The target was a DUF2642 domain-containing protein from Paenibacillus.

Target sequence: MRYVDWLQGFIGSETEVTISGDVIVGTLTEVGDGTITLEVPPIIYGPPTNTAIIPLRSIEFVRVVSS

Starting binder sequence: QNALSKLDLALLALLILMSTESVEDMEHAFELMLEVAEEEGDEELIRLVREIYEKFKEAAKEDEEEAREVIASNRATLRRIRELFIELIDEEQQ

All structures and binding outcomes described here came from computational prediction, not from measurement.

The first mutant carried D8K/H28N/D90E, and its predicted binding was far worse than that of the starting design, which remained the parent (the best design so far). Binder D8, in helix 1, had hydrogen-bonded to the backbone of target D33 and G34. Binder H28, in helix 2, had rested on target W6, and D90, in helix 4, had formed a salt bridge with target R57. The mutant could not be placed reliably on the target, and no single change could be blamed.

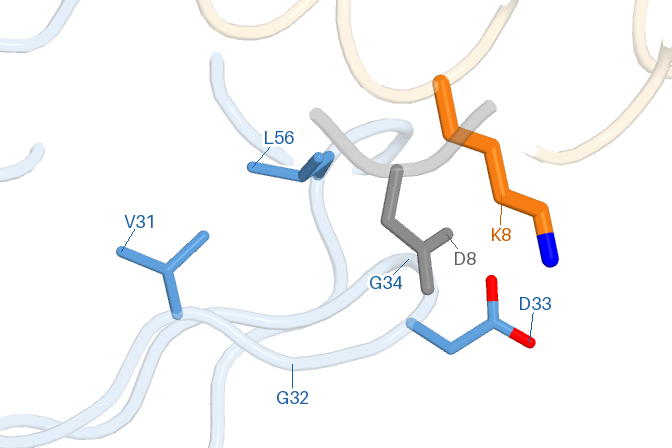
D8K is shown near target V31, G32, D33, G34 and L56, with the old side chain gray, the new one orange and target residues blue. Throughout, dashed lines are the polar contacts of just the one model drawn; the description keeps to bonds found in a majority of the models.

As for L11D, the binder was predicted to bind about as well as before, and the parent was kept. In helix 1, L11 had leaned on target L56, whereas the aspartate only grazed target L56 and R57. Since a charged residue could replace it at no evident cost, this leucine probably contributed little.

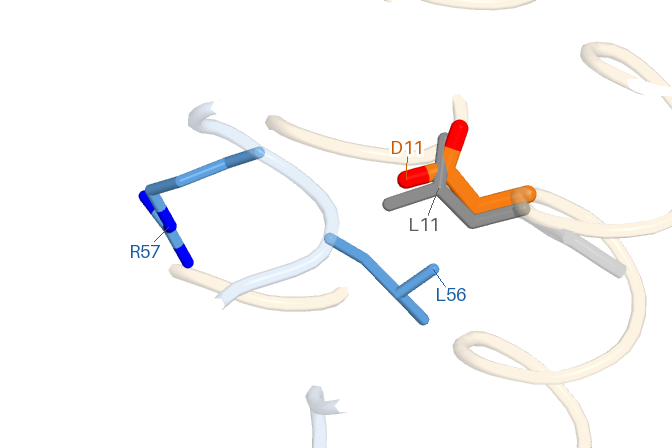
L11D is shown with target L56 and R57.

The complex formed with L9Q/M18R was predicted to be tighter, and this mutant became the parent. Both positions lay in helix 1. Binder Q9 kept the leucine's contact with target L7 and added a hydrogen bond to the backbone of target V4. Where M18 had only brushed target F61, R18 lay against the ring and hydrogen-bonded to the backbone of target E60. Long polar side chains can pack with their stems and bond with their tips, which may have helped at either position.

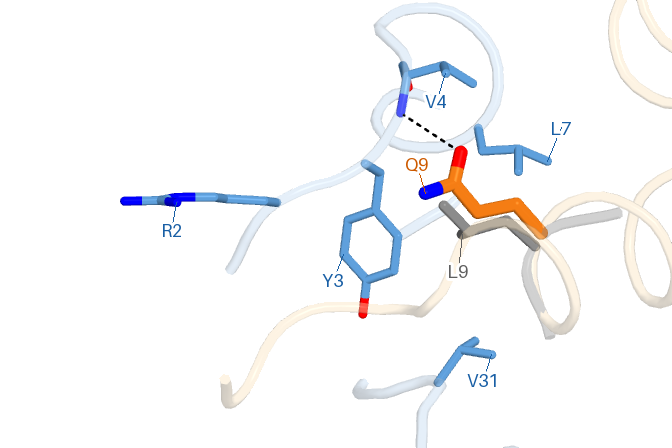
L9Q is shown with target R2, Y3, V4, L7 and V31.

After R18T/S19L, the modelled binder held the target far more loosely than the parent did, and no dependable arrangement emerged. Binder R18 and S19 had both touched target F61 and hydrogen-bonded to the backbone of its strand, at E60 and V62 respectively. Threonine probably lacked arginine's reach, while leucine added bulk and removed serine's hydroxyl.

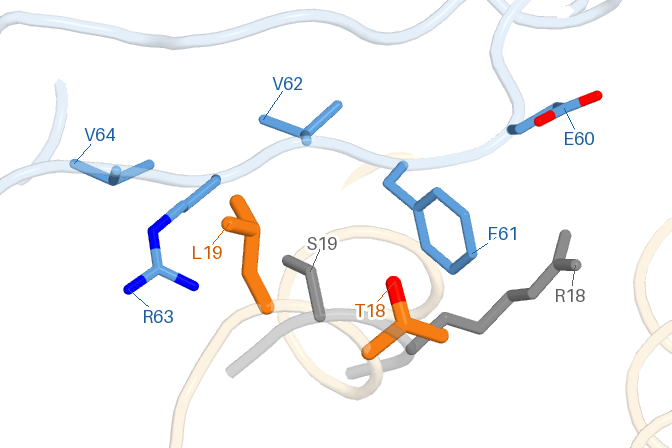
R18T/S19L is shown laid onto the parent's pose, beside target E60, F61, V62, R63 and V64.

D8N/D25Q/R82L was expected to weaken the complex greatly and was discarded. In the parent, binder D8 had hydrogen-bonded to the backbone of target G34, D25 in helix 2 to target W6, and R82 in helix 4 to the backbone of target R57. The mutant's position was too uncertain to tell which change mattered, although a leucine side chain could not have supplied arginine's hydrogen bond.

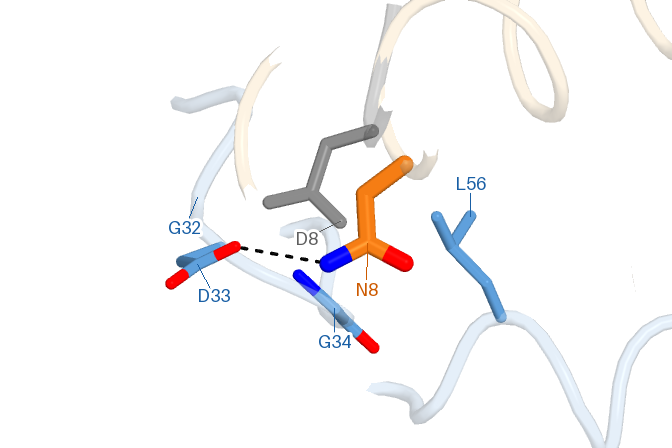
D8N is shown with target G32, D33, G34 and L56.

In the H28N mutant, the binder's predicted hold was weaker, so the parent stayed. Both histidine and asparagine touched target W6, and the contacts alone did not explain the decline. The smaller amide may have covered the tryptophan ring less well.

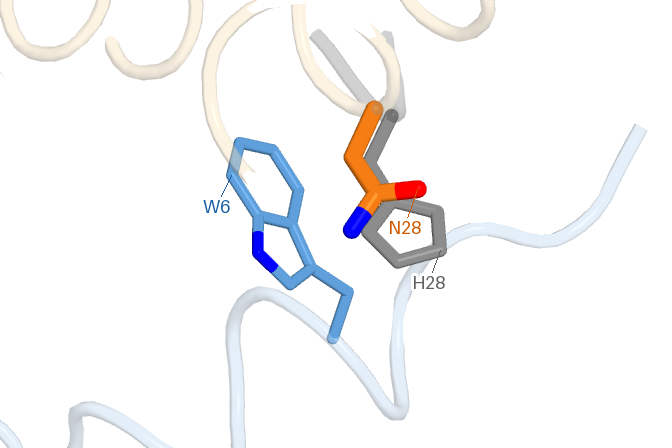
H28N is shown with target W6.

Next came A3S/H28K, for which computed binding held steady, and neither change was kept. Binder A3, in the N-terminal loop, had touched target R2, while serine only skimmed that area. Binder K28 still lay against target W6. Histidine was thus apparently not essential, perhaps because lysine's long chain covered the ring in a way asparagine could not.

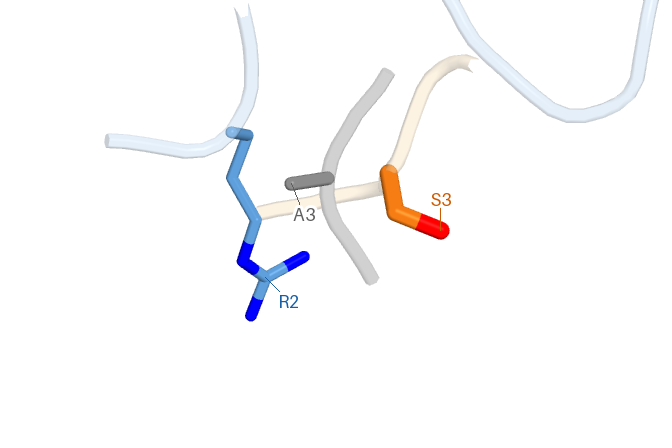
A3S is shown with target R2.

As for D25I, the binder ended up with worse predicted binding, and the parent stood. Isoleucine still touched target W6 but could not keep the aspartate's hydrogen bond to it. Contacts between binder A13 and target W6, and between binder L32 and target V4, also disappeared. Tryptophan's ring carries an NH donor, and a partner for it seemed more useful here than extra nonpolar surface.

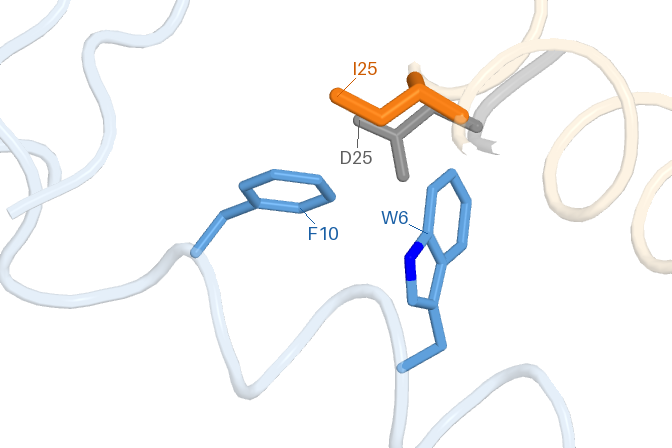
D25I is shown with target W6 and F10.

The complex bearing D8N/Q9M/S19I was predicted to be far looser than the parent's, with no trustworthy binding mode. All three helix 1 residues had hydrogen-bonded to the target backbone: binder D8 to G34, Q9 to V4 and S19 to V62. The methionine and isoleucine side chains offered no equivalent. Like the earlier leucine, isoleucine may have been too bulky at position 19, but neither was tested alone.

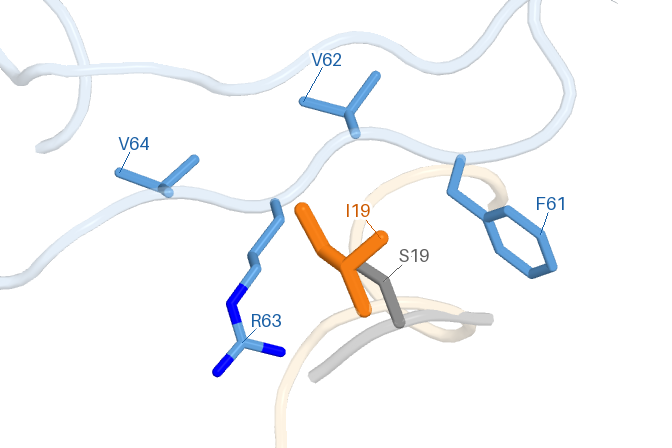
S19I is shown laid onto the parent's pose, beside target F61, V62, R63 and V64.

After D8E, the binder was predicted to hold the target far more tightly, and this mutant became the parent. The glutamate itself gave up the aspartate's hydrogen bond to target G34 and barely reached G34 or L56. The gains appeared in the binder's N-terminal loop, where the backbone of N2 formed hydrogen bonds with target D33, and L4 settled against target G34. The longer side chain may have let that loop seat better, a reminder that a change can act through nearby residues.

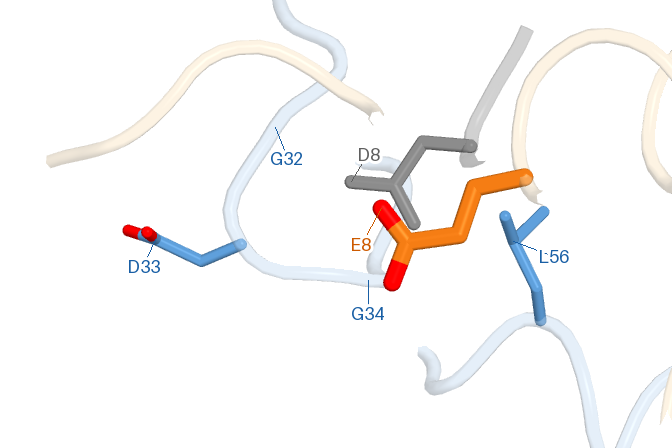
D8E is shown with target G32, D33, G34 and L56.

D25E/L32F was expected to weaken the complex severely and was not kept. In helix 2, binder D25 had hydrogen-bonded to target W6 and touched F10, while binder L32 had nestled against target V4, W6 and L7. No reliable complex was obtained. Both replacements were larger, so either might have disturbed a close fit against the target's helix.

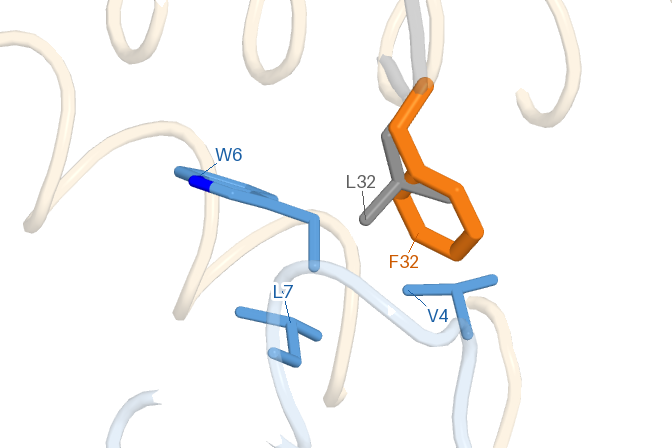
L32F is shown laid onto the parent's pose, beside target V4, W6 and L7.

In the L4Q/R82Q/I86E mutant, the modelled hold was far weaker, and the parent was retained. Binder L4 had fitted among target Y3, V31, G32, G34 and L56, and R82 had hydrogen-bonded to the backbone of target R57 and I59. Neither glutamine kept a stable contact. In helix 4, binder E86 scarcely reached target R57, which the isoleucine had touched, despite their opposite charges. The binder shifted, lost the bonds from N2 to target D33, and brought its E8 near that same acidic residue, where repulsion was likely.

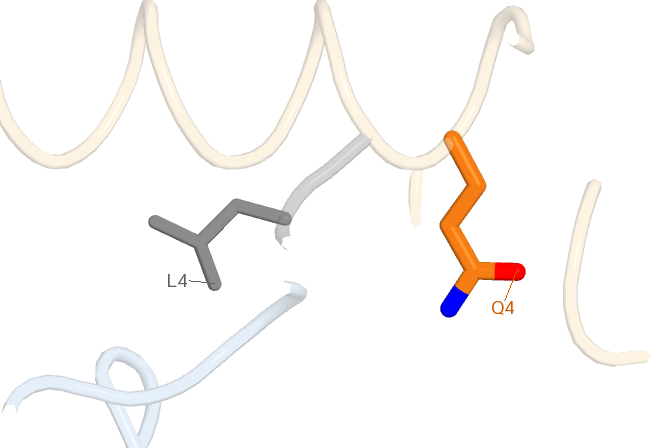
L4Q is shown with the parent laid onto the new pose, and no target residue lies close enough to be drawn.

With Q1I/L32P, predicted binding worsened sharply, and the parent stayed. Binder Q1 had hardly touched target D33, whereas I1 lay against target L7, Q8 and V31, and the bonds from binder N2 to target D33 vanished. Binder P32 touched target Y3 instead of V4, W6 and L7. Proline may have distorted helix 2, or the isoleucine may have drawn the loop out of place.

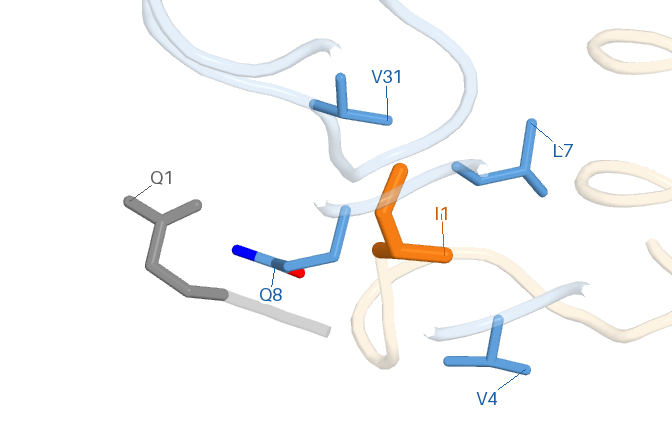
Q1I is shown with the parent laid onto the new pose, beside target V4, L7, Q8 and V31.

As for Q1D/L15N/D25W, the binder was predicted to bind far worse and was set aside, its placement unresolved. Binder L15, in helix 1, had lain against target I59, E60 and V62, a partly nonpolar site that probably suited asparagine poorly. Binder W25 put a bulky ring where aspartate had bonded to target W6, and D1 added negative charge near target D33. Any of these could have contributed.

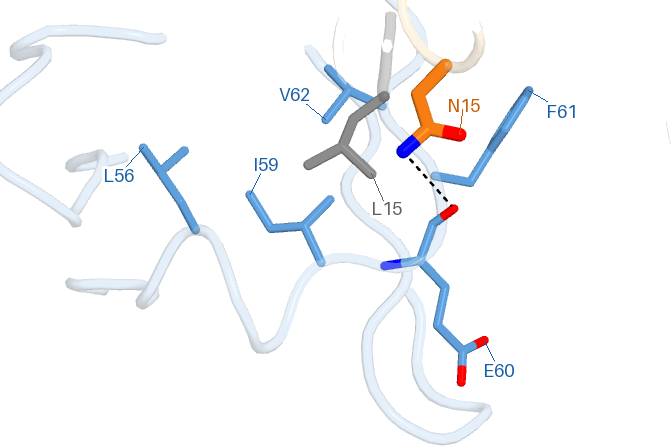
L15N is shown with target L56, I59, E60, F61 and V62.

The complex formed with N2W/R82F was likely far looser than the parent's, and the prediction gave no credible arrangement. Binder N2 had bonded to target D33 through its backbone, which a large ring might have displaced. Phenylalanine could not reproduce the hydrogen bonds from binder R82 to the backbone of target R57 and I59. Neither change was carried forward.

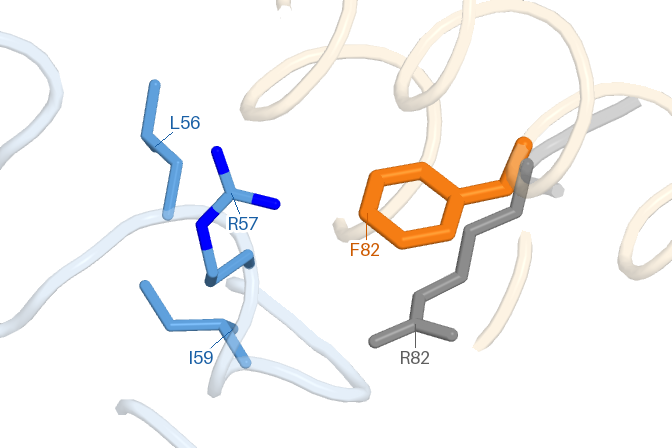
R82F is shown laid onto the parent's pose, beside target L56, R57 and I59.

After Q1S, the modelled binder held on about as tightly as the parent, which was kept. Serine, like glutamine, made only glancing contact with target D33, so this terminal side chain appeared to contribute little.

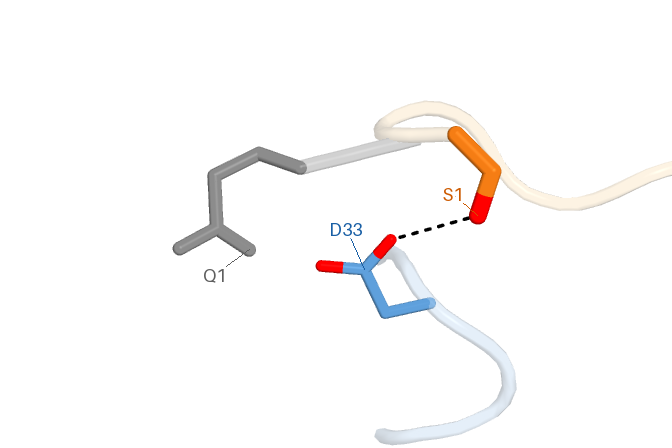
Q1S is shown with the parent laid onto the new pose, beside target D33.

Q1S/N2R/L15A was expected to strengthen the complex, and it became the parent. Binder S1 now hydrogen-bonded to target E30, and binder R2 kept the backbone bonds to target D33 while also lying against it. Binder A15 touched target F61 and V62 and retained its backbone hydrogen bond with V62. Elsewhere, binder L12 reached target I36, and R82 gained a salt bridge with target E60. The smaller alanine may have let helix 1 settle closer, and arginine may have suited the acidic D33. Q1S alone had made no difference, so the gain probably needed at least one of the other changes.

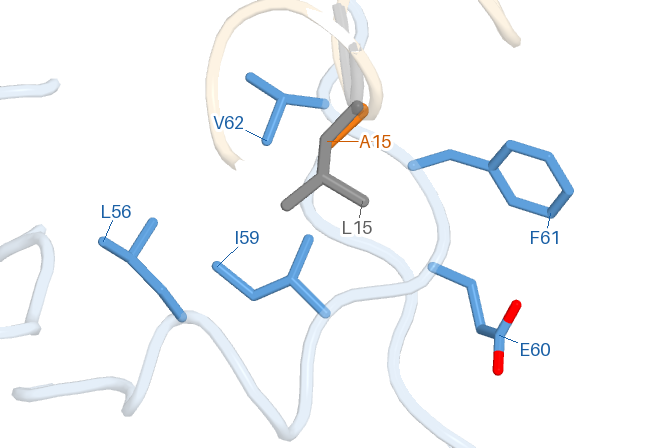
L15A is shown with target L56, I59, E60, F61 and V62.

In the R2K/L12A mutant, the predicted hold was far weaker, so the parent remained. Binder K2 preserved the backbone bonds to target D33 but no longer rested against it. In helix 1, binder L12 had filled the space among target L7, I36 and L56, which alanine could barely reach. The contact from binder Q9 to target L7, the bond from S19 to the backbone of target R63, and the salt bridge from R82 to target E60 were lost too. An emptied hydrophobic pocket was a plausible cause, though the two changes were not separated.

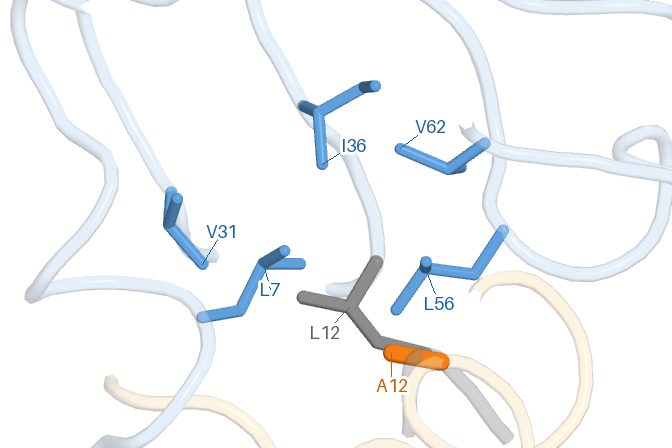
L12A is shown with target L7, V31, I36, L56 and V62.

The best design overall carried Q1S/N2R/D8E/L9Q/L15A/M18R. It was predicted to bind far better than the starting design, with a confidently modelled interface.

Final binder sequence: SRALSKLEQALLALAILRSTESVEDMEHAFELMLEVAEEEGDEELIRLVREIYEKFKEAAKEDEEEAREVIASNRATLRRIRELFIELIDEEQQ

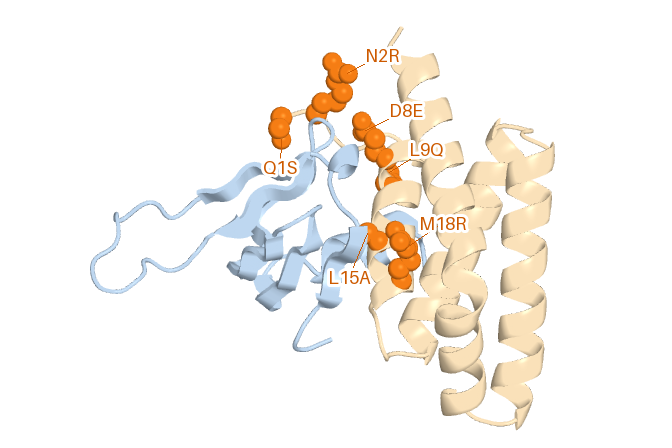
The whole final complex is shown with the target pale blue, the binder pale orange and the side chains that differ from the start as orange spheres.

The predictions favored a binder with well-fitted nonpolar side chains at the center of the interface and polar ones around it. Binder L4, L12, I16 and L32 covered a patch that included target W6, L7, F10, V31, I36 and L56, while binder L11 appeared dispensable. Target W6 was best served by a short hydrogen-bond acceptor at binder position 25 and by histidine, or perhaps lysine, at 28. Glutamate at binder position 8 was the clearest single gain, and it accompanied the pairing of the binder's position 2 backbone with target D33.

Along the target strand from E60 to R63, the favored binder had a small A15, a small hydrogen-bonding S19 and a long, positive R18. Binder R82 engaged the backbone of target R57 and I59 and the charge of target E60. Glutamine at binder position 9 and arginine at 2 also belonged to improved mutants, though neither was tested alone.

Among single changes to the binder, the predictions argued against isoleucine at 25 and asparagine at 28. With less certainty, because the changes came in groups, they also argued against a polar residue at 4, shrinking L12, adding bulk at 19 or 25, placing phenylalanine or proline at 32, and replacing R82 with an uncharged residue.